# Reading a Binding Surface, One Substitution at a Time

What does this target offer a binder? Picture a patch where greasy and aromatic side chains lie close to charged ones, with a loop at the far end of the chain completing the surface. The target is an ORC1/DEAH AAA+ ATPase domain-containing protein from Planctomycetota, and the binder is a 68-residue miniprotein made of four helices. Nobody has measured binding for the designs discussed here: every structure and every effect is a computed prediction.

Target sequence: MPLRHWNLSHAPFSGSLEPSAFFMAPPQDEALARLEWLDQEHQRLGIVVAPSGFGKSHLCSKLVRKLSGMGAEVAMVSLRGVGEGDWIELLLDRLPLDAESREEPLRPWQKLENRLRENMLMDRTTALLFDDLDCAPPDALAGIERLVASAEPRFGRTLVVATTSRERLASLPRSLLERAALRIELAAWSYQDVADYLTWATTRLGGSPNIFSESATETLARLSDGIPRLVLQIAQMALVAAAGDRLKSIDAATIERSWRELVPDYTTTGRSRCHSDENQKRVTDAPKTRLESLHEGAPRMRVVRRLWA

Starting binder sequence: MDNLERFLNRQVERLIEYYEEGAPDQRIFNLLENLGDFPQSVKRQFVEIARRRMTPEQFRALMEIISS

Folding the sequences together gives this model.
């Protein structure tokens, strides 16, 4: 068993969306902080741009936890495979509406607007996270544009965060993109990010920090091109393969074999037309300096102190 | 220097950068939460590295956050 061989309490490279299971490398950490800034500044729209496998969904899962901990009401919906008319019902199902509100004979849009108004009056953010915006059907895209563009007071505490692939960014309405307070591009992991991820993932679960040799880490970073999902997939295969061979550590040869055995599990289908594997340059130009003045530290400090006690 | 020591040194370096840049406390909290699952021995090693490499003012600020 690979866990026993490596002295691991749990599988380190599971791909779980649980927020605690995702390593916050510098690109993801910076993006999260900027997304939290949107809430603090009562901004309407933030857009996260990255190719497939860069951790957009994991970032969103972390953001849900962080915003909820700060008192926001958060609903997250994936737009992949969602038909016309369905997006708003999915969104409403994820909002904490009581039974009376759910049973009202109102159209879904009116129910949403009522909740947004209620939260605004309570000085509470409603954060609506739309994963895979580039897969949105036309009615969802129109509804999201309305949420972002409206100057009506009931939207004054509405935050929209959307993710999209870099390849399909240009297919989104320019009017929507121009309204984003932040456009955040996720960078690939550097060699050092990959090395830190491997150490973090294994050591926190009881494993030796030297499970991956330096040459294995160099090879993994090179073959993955710093794509987090590929790093995870190759590392997982290498753990299993090296344990089967009873190796004391994972070497470059094991990494190369694992990479070569990796069959693309990504299938091109109708849903896949919403995203493609174009590798484009990563650029971030959002200012960092405004984040300092907006800190509300007391609840977060207690969480940190509890973890560090 | 093993991989854990290298990793911890890099986390301290990021923390120093945050304090020098005047980064929001959120960046500091995110980093510290990311380290939260580590055994106490590893957390103590992190603190020892921080004491050695951070300025006294920065280290004092850090200890205000992580001390009970």
């Amino acid at each position: 068993m690979p866990l026993r061989h490596w002295n691991l309490s749990h599988a380190p490279f599971s791909g779980s969306l649980e927020p605690s299971a995702f390593f916050m490398a510098p690109p993801q950490d910076e993006a999260l902080a900027r997304l939290e800034w949107l809430d603090q500044e009562h901004q309407r729209l933030g857009i996260v741009v990255a190719p497939s496998g860069f951790g957009k969904s994991h970032l969103c899962s972390k953001l849900v936890r962080k915003l909820s901990g700060m008192g926001a009401e958060v609903a997250m919906v994936s737009l992949r495979g969602v038909g016309e008319g369905d997006w708003i019902e999915l969104l409403l199902d994820r909002l904490p509406l009581d039974a009376e509100s759910r049973e009202e004979p109102l159209r879904p849009w009116q129910k949403l607007e009522n909740r947004l108004r209620e939260n605004m009056l309570m000085d509470r953010t409603t954060a609506l996270l739309f994963d895979d915006l580039d897969c949105a059907p036309p009615d969802a895209l129109a509804g999201i544009e309305r949420l972002v563009a409206s100057a009506e007071p009931r939207f004054g505490r509405t935050l929209v965060v959307a993710t999209t692939s870099r390849e399909r960014l240009a297919s989104l309405p320019r009017s929507l993109l121009e309204r984003a307070a932040l456009r955040i591009e996720l960078a690939a992991w550097s060699y050092q990010d990959v090395a830190d991820y491997l150490t973090w993932a294994t050591t926190r679960l009881g494993g030796s920090p030297n499970i991956f040799s330096e040459s294995a880490t160099e090879t993994l970073a090179r073959l993955s091109d710093g794509i987090p999902r590929l790093v995870l997939q190759i590392a997982q295969m290498a753990l299993v393969a090296a344990a089967g061979d009873r190796l004391k550590s994972i070497d470059a040869a094991t990494i190369e074999r694992s990479w070569r055995e990796l069959v693309p599990d990504y299938t091109t289908t109708g849903r896949s037309r919403c995203h493609s594997d174009e590798n484009q340059k990563r650029v971030t130009d959002a200012p960092k300096t405004r984040l300092e003045s907006l800190h509300e530290g007391a609840p977060r400090m207690r969480v940190v102190r509890r973890l560090w006690a | 220097m093993d991989n854990l020591e290298r990793f911890l040194n890099r986390q301290v370096e990021r923390l120093i950068e945050y304090y020098e840049e005047g980064a929001p406390d959120q960046r500091i909290f995110n980093l510290l939460e990311n380290l939260g699952d580590f055994p106490q021995s590893v957390k103590r090693q992190f603190v020892e590295i921080a004491r050695r490499r951070m300025t006294p003012e920065q280290f004092r600020a850090l200890m205000e956050i992580i001390s009970s």

On the target, Phe23, Met24 and Trp200 supply much of the greasy character, Asp29, Glu30 and Asp196 bring negative charge, Lys62 and Lys66 bring positive charge, and Leu307 and Trp308 sit in the far loop. In the starting model, the binder's helix 1 runs along Asp196, Trp200 and Pro209. Helix 2 reaches the charged residues and Met24, while helices 3 and 4 lean on the far loop. Each round alters the best design so far, which at first is simply the starting design.

## 1. Asp25, Glu33 and Ser67

We put histidine in place of Asp25, tyrosine in place of Glu33 and glutamate in place of Ser67. On the binder's helix 2, Asp25 has no steady contact, while Glu33 forms salt bridges with the target's Lys66 and Arg300. Ser67, on helix 4, hydrogen-bonds to Arg305 through its backbone. Does this variant bind the target better or worse than the best design so far?

Worse, and by a large margin, according to the prediction. The starting design stays. Tyr33 now hydrogen-bonds to the backbone of Pro19 and Ser20, and the whole pose shifts. A likely factor is that tyrosine has no negative charge to offer Lys66 and Arg300, though three substitutions arrived together.

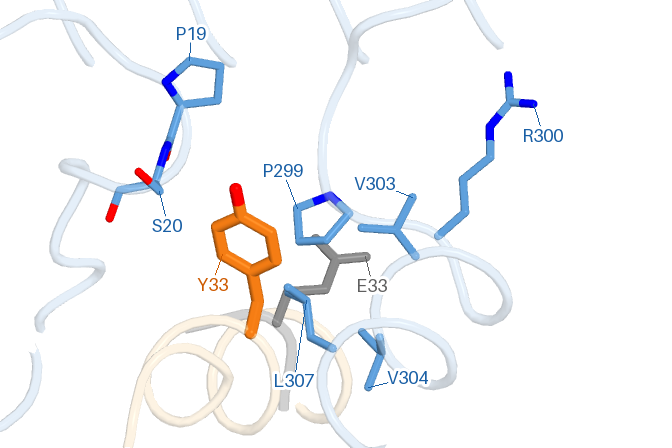
Close-up of tyrosine in place of Glu33, with the old side chain gray, the new one orange and target residues including Ser20, Arg300 and Leu307 blue. The close-ups each come from a single predicted structure, whose polar contacts are dashed; the text goes by what most predictions agree on, which may be fewer bonds.

## 2. Gln26 and Asn34

Now serine replaces Gln26 and methionine replaces Asn34, both on helix 2. Gln26 packs against the target's Glu36. Asn34 rests on Met24, and its backbone hydrogen-bonds to Trp200. We must decide which designs to keep, so should this one bind worse than the best so far?

No, it is predicted to bind better, and both substitutions are carried forward. Ser26 hydrogen-bonds to Glu36. Met34 keeps the backbone bond and now touches Phe23, Met24 and Trp200. The gain probably owes something to a nonpolar side chain meeting nonpolar neighbors, but the pair was not separated.

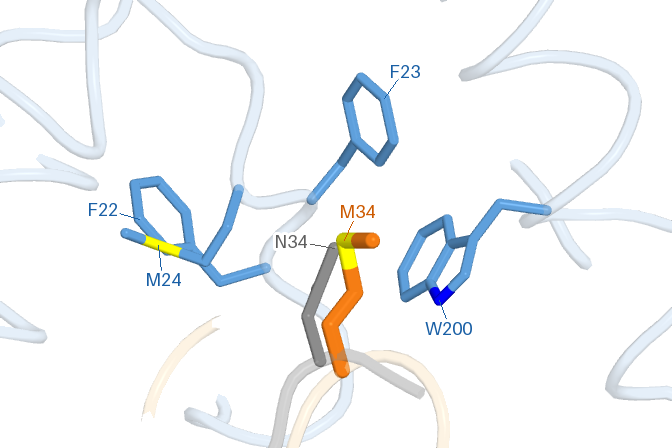
Close-up of methionine in place of Asn34, with target residues Phe22, Phe23, Met24 and Trp200.

## 3. Phe7 and Ser26

Take alanine in place of Phe7 and aspartate in place of Ser26. Phe7, on helix 1, lies against the target's Asp196, Thr199 and Trp200; Ser26 hydrogen-bonds to Glu36. Is this variant worse at binding than the best design so far?

Yes, far worse in the prediction, so the best design is unchanged. The model gives no pose reliable enough to read new contacts from. One plausible strain is aspartate's negative charge near Glu36, which is also negative, but the loss of Phe7's ring is just as much a suspect.

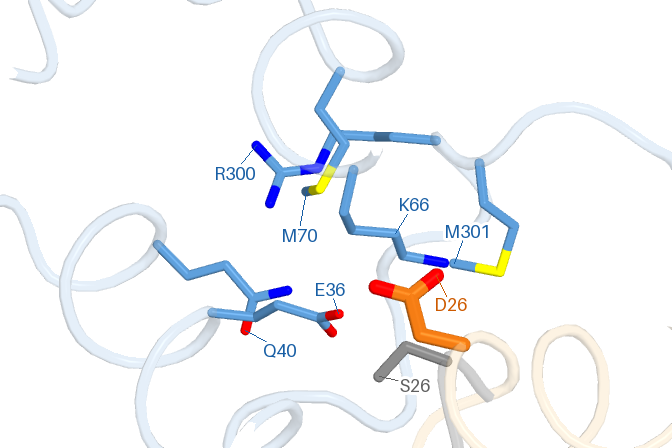
Close-up of aspartate in place of Ser26, with target residues including Glu36, Lys66 and Arg300.

## 4. Phe7 and Val47

Here is Phe7 again, this time replaced by valine, with methionine in place of Val47 on helix 3. Phe7 has the same three partners as before, and Val47 only grazes Trp308. Better or worse than the best design so far?

Much worse, the calculation says, and the variant is set aside. Val7 still meets Asp196 and Thr199 but loses Trp200, while Met47 gains packing on Trp308. That gain evidently does not rescue the design. Valine is smaller than phenylalanine and has no ring, which may be why Trp200 is left without its partner.

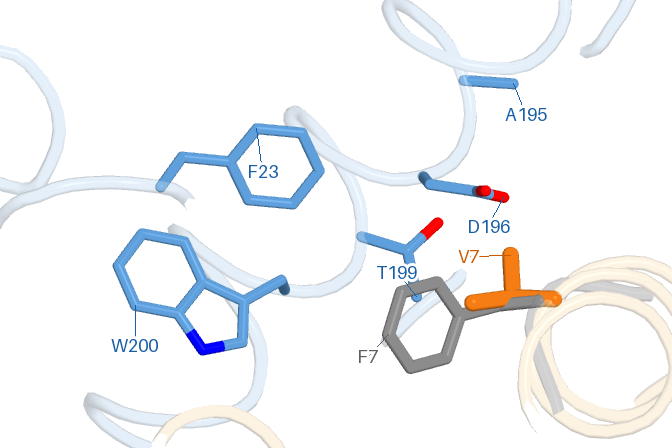
Close-up of valine in place of Phe7, with target residues Phe23, Ala195, Asp196, Thr199 and Trp200.

## 5. Ser26 and Ser68

What if tyrosine takes the place of Ser26, and glutamate that of Ser68? Ser26 has its hydrogen bond to Glu36, and Ser68, at the binder's end, makes only slight contact with Arg305. Should we expect weaker binding than the best design so far?

No, about the same is predicted, and the best design stays as it is. Tyr26 hydrogen-bonds to the backbone of Ala33 and packs on Ala33 and Glu36; Glu68 still makes only slight contact. Tyrosine can both hydrogen-bond and pack, so one set of contacts may simply stand in for another.

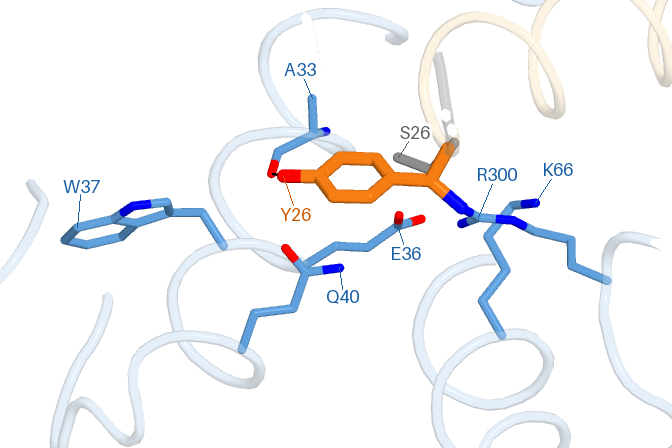
Close-up of tyrosine in place of Ser26, with target residues including Ala33, Glu36 and Lys66.

## 6. Arg14 and Ser68

Glutamine now replaces Arg14, and leucine replaces Ser68. Arg14, on helix 1, hydrogen-bonds to the backbone of Met24 and packs on Pro26, while Ser68 lightly touches Arg305. Is the result worse than the best design so far?

Yes, much worse by prediction, and it is not kept. Gln14 has no steady partner on the target, and Gln11 nearby loses its hydrogen bond to Asp196. Leu68 does pack on Trp308, without saving the design. Glutamine is shorter than arginine, so it may not reach the same partners.

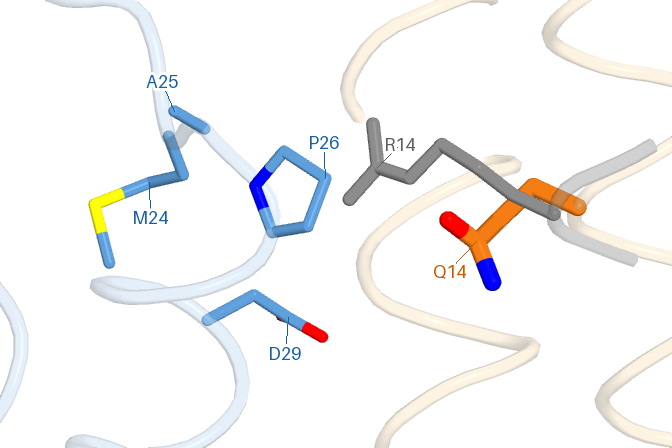
Close-up of glutamine in place of Arg14, with target residues Met24, Ala25, Pro26 and Asp29.

## 7. Leu35 and Ile65

Consider isoleucine in place of Leu35 and methionine in place of Ile65. Leu35, on helix 2, packs on Trp308; Ile65, on helix 4, packs on Met301 and Val304. Does the binder hold the target better or worse?

Neither: the two designs are predicted to be about equal, and the best design remains. Ile35 keeps Trp308, whereas Met65 only brushes Leu307, and Phe29 loses its packing on Arg300, Met301 and Val304. Since all the side chains exchanged are nonpolar, the change in character is small, which may be why little is lost.

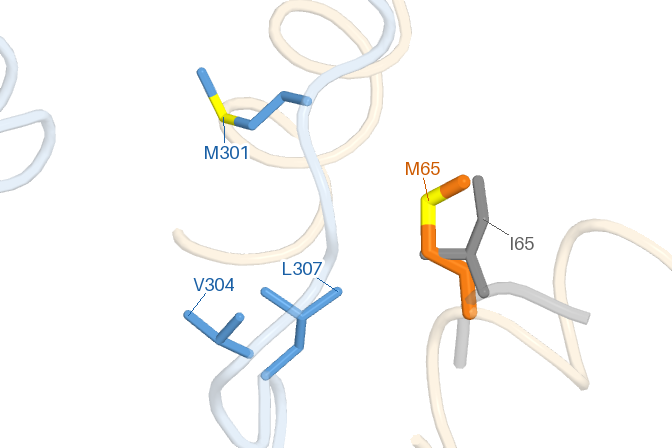
Close-up of methionine in place of Ile65, with target residues Met301, Val304 and Leu307.

## 8. Asp25 and Phe38

Arginine goes in for Asp25, and leucine for Phe38. Asp25 has no steady partner, but Phe38, in the loop after helix 2, packs on Trp200, Thr203 and Arg204. If we are choosing designs to keep, should this one bind worse than the best so far?

No, better is the prediction, and both substitutions are kept. Leu38 holds the same three target residues, and Arg25 still touches nothing steadily. Elsewhere Glu33 gains a salt bridge with Arg65, and Pro39 packs on Thr203. These contacts do not show which substitution helps.

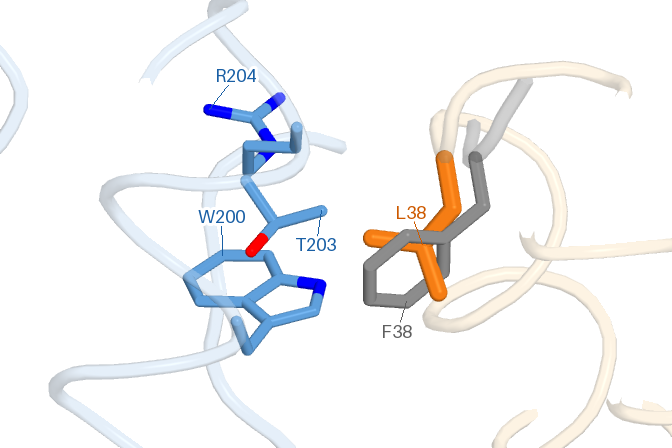
Close-up of leucine in place of Phe38, with target residues Trp200, Thr203 and Arg204.

## 9. Arg27 and Leu38

Suppose phenylalanine returns in place of Leu38 while asparagine replaces Arg27. Arg27, on helix 2, forms salt bridges with Asp29 and Glu30 and packs on Ala33. Leu38 holds Trp200, Thr203 and Arg204. Is this variant worse than the best design so far?

Yes, far worse in the model, so it is dropped. Phe38 recovers the same three partners, but Asn27 makes only faint contact with its own, and the pose shifts. Asparagine carries no charge to pair with Asp29 and Glu30, a likely part of the cost.

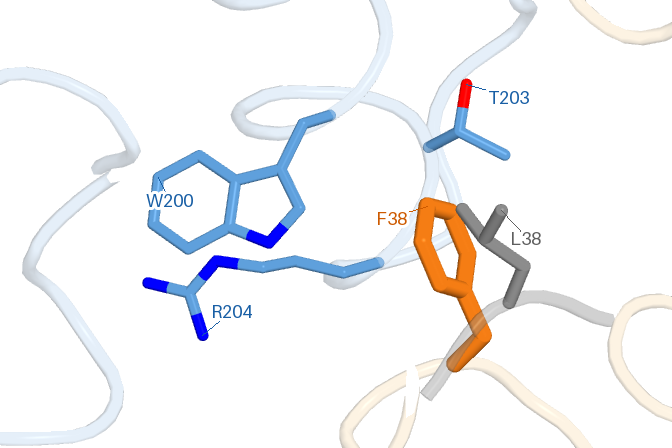
Close-up of phenylalanine in place of Leu38, with target residues Trp200, Thr203 and Arg204.

## 10. Glu17, Phe29 and Asp37

Three substitutions come together: arginine in place of Glu17, glutamate in place of Phe29 and proline in place of Asp37. Glu17 has no steady contact, Phe29 barely meets Leu307, and Asp37 forms a salt bridge with Arg204. Better or worse?

Better, the prediction says, and all three are carried forward. Yet Pro37 gives up the salt bridge and packs on Ser20 instead, Arg17 and Glu29 have no steady partners, and Glu33 loses Arg65. The contacts do not explain the improvement, and no single substitution can claim it.

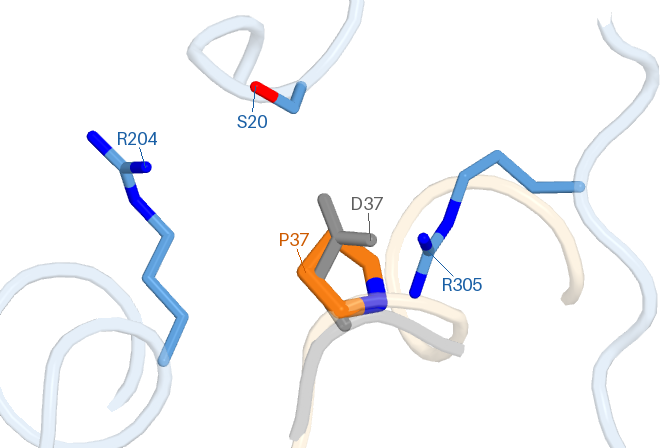
Close-up of proline in place of Asp37, with target residues Ser20, Arg204 and Arg305.

## 11. Arg27 and Lys43

Asparagine is tried once more in place of Arg27, now with proline in place of Lys43. Arg27 has its salt bridges with Asp29 and Glu30, and Lys43, on helix 3, packs on Trp308. Would you expect this to bind worse than the best design so far?

Yes, it is expected to be worse, and the best design stands. Asn27 again touches its neighbors only weakly, Pro43 has no steady contact, and Leu32 loses Leu307. The missing positive charge at 27 is again a reasonable suspect, but the loss at 43 came with it.

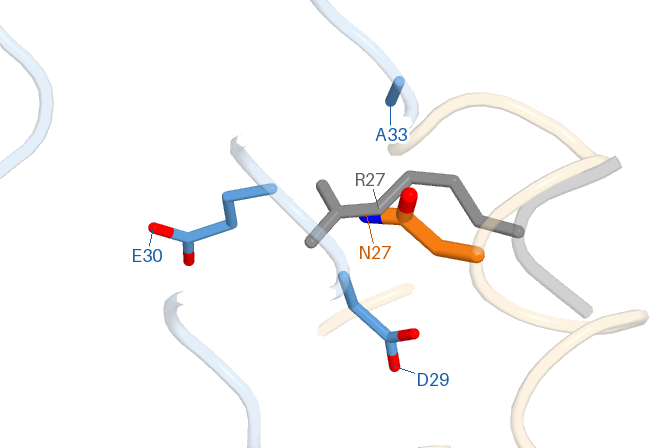
Close-up of asparagine in place of Arg27, with target residues Asp29, Glu30 and Ala33.

## 12. Leu4, Arg10 and Leu38

On helix 1, tryptophan replaces Leu4 and glutamate replaces Arg10; in the loop, methionine replaces Leu38. Leu4 packs on Pro209, Arg10 pairs with Asp196 and packs on Gln192, and Leu38 covers Trp200, Thr203 and Arg204. Is the variant worse at binding?

Yes, predicted to be far worse, and it goes no further. No reliable pose emerges, so the new contacts are unknown. Glutamate would bring negative charge toward Asp196, which probably hurts, but the other two substitutions cannot be cleared.

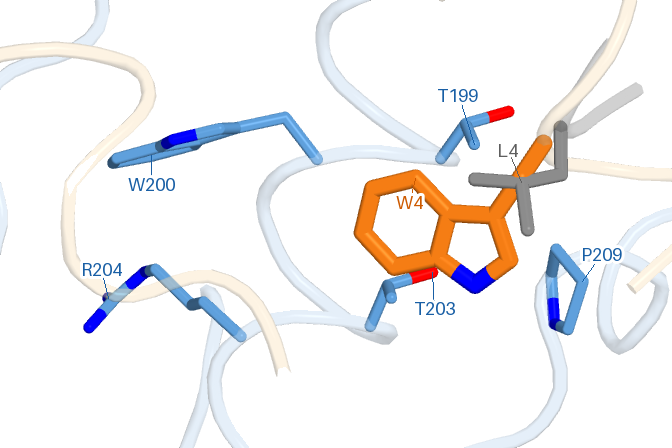
Close-up of tryptophan in place of Leu4, laid onto the earlier design's pose, with target residues including Trp200, Thr203 and Pro209.

## 13. Asp2, Phe7 and Leu32

Tyrosine replaces Asp2, leucine replaces Phe7 and phenylalanine replaces Leu32. Asp2 grazes Asn210, Phe7 packs on Asp196, Thr199 and Trp200, and Leu32, on helix 2, packs on Leu307. Does the binder do better or worse than the best design so far?

Worse, by prediction, so nothing changes. Leu7 keeps all three partners and Tyr2 still only grazes Asn210, but Phe32 has no steady contact. Perhaps the larger aromatic ring does not fit where Leu32 met Leu307, though the three effects are not separated.

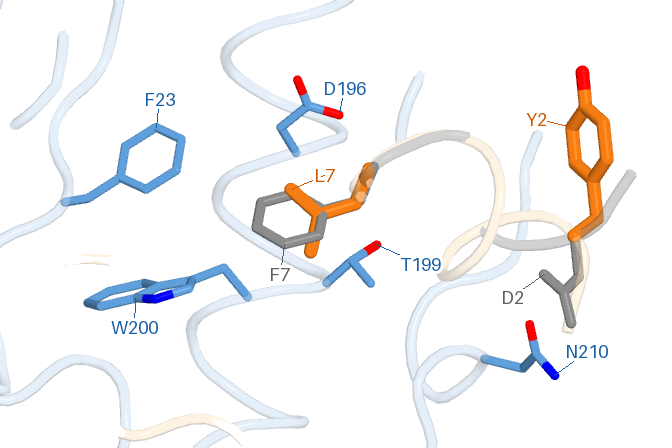
Close-up of leucine in place of Phe7 and tyrosine in place of Asp2, with target residues including Asp196, Trp200 and Asn210.

## 14. Ser26, Leu32 and Met34

Helix 2 takes three substitutions: glutamine in place of Ser26, serine in place of Leu32 and asparagine in place of Met34. Ser26 hydrogen-bonds to Glu36, Leu32 packs on Leu307, and Met34 packs on Phe23, Met24 and Trp200. Should this bind worse than the best design so far?

Yes, worse is the forecast, and the best design is retained. Gln26 packs on Glu36, Ser32 scarcely meets Leu307, and Asn34 keeps its backbone bond to Trp200 but no longer packs there. Swapping nonpolar side chains for polar ones on a greasy surface is the likely weakness.

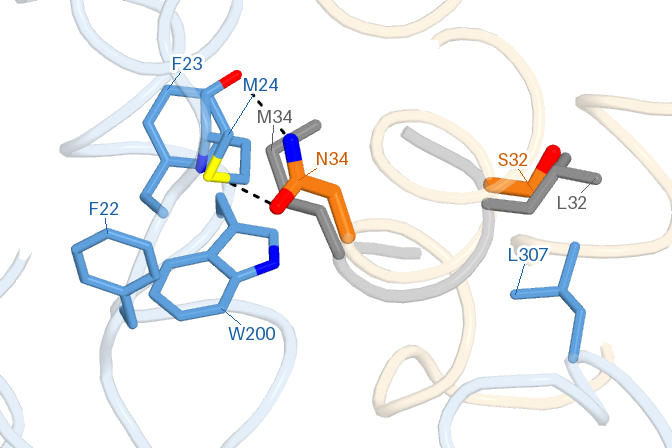
Close-up of asparagine in place of Met34 and serine in place of Leu32, with target residues including Phe23, Met24, Trp200 and Leu307.

## 15. Leu35 and Lys43

Lysine replaces Leu35, and tryptophan replaces Lys43. In the current best model Leu35 has no steady target contact, while Lys43 packs on Trp308. Is this variant worse than the best design so far?

Yes, much worse, the model predicts, and it is not adopted. Neither new side chain finds a steady partner. Phe46 and Ile66 also lose Trp308, and Leu32 loses Leu307. Tryptophan's bulk may disturb this corner, but the lysine could equally be responsible.

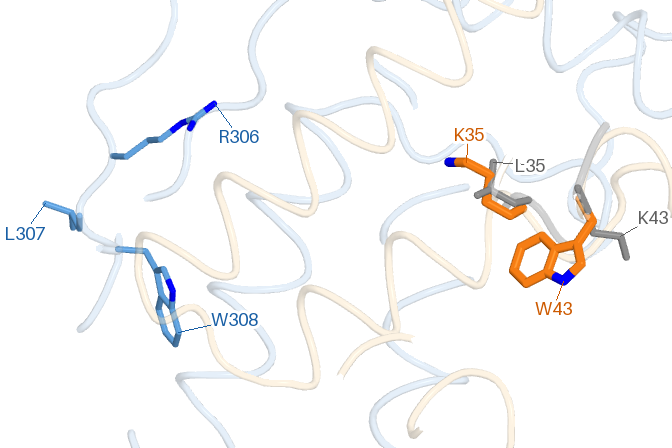
Close-up of tryptophan in place of Lys43 and lysine in place of Leu35, with target residues Arg306, Leu307 and Trp308.

## What this target wants from a binder

The best design overall is the one from round 10, predicted to bind far better than the starting design.

Final binder sequence: MDNLERFLNRQVERLIRYYEEGAPRSRIENLLEMLGPLPQSVKRQFVEIARRRMTPEQFRALMEIISS

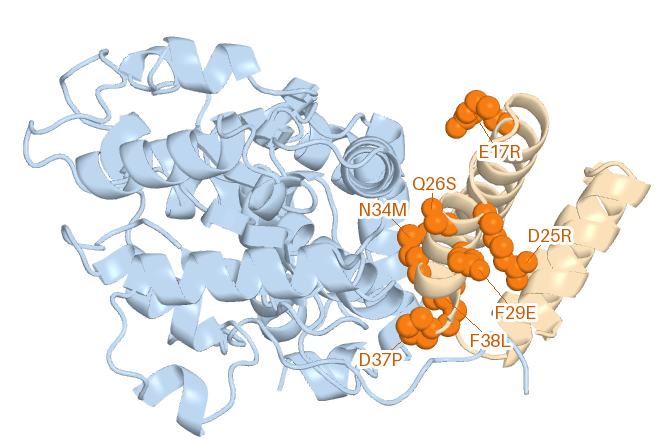
The whole final complex, with the target pale blue, the binder pale orange and the side chains that differ from the start as orange spheres.

So what do the predictions favor? On helix 1, they favor phenylalanine at position 7, against Asp196, Thr199 and Trp200: alanine, valine and leucine all appear in losing variants, each with other substitutions. They favor arginine at 14, near Met24, Pro26 and Asp29, and arginine at 10, facing Asp196.

On helix 2, positive charge at 27 suits Asp29 and Glu30; asparagine there loses twice, in different company. Negative charge at 33 suits the target's lysines. A nonpolar side chain suits 34, beside Phe23, Met24 and Trp200, and leucine suits 32, beside Leu307. Position 26 is more forgiving, accepting serine or tyrosine, though aspartate appears in a poor variant.

Leucine at 38 covers Trp200, Thr203 and Arg204, but phenylalanine makes the same contacts, so the preference is uncertain. Near Trp308, Lys43, Phe46 and Ile66 form the final contacts, and both variants that change Lys43 do worse.

What should be avoided? Shrinking Phe7, removing charges that have opposite partners, and placing polar side chains where the target is greasy. And keep one caution in mind: most substitutions traveled in company, so these are leanings drawn from predictions, still waiting for an experiment.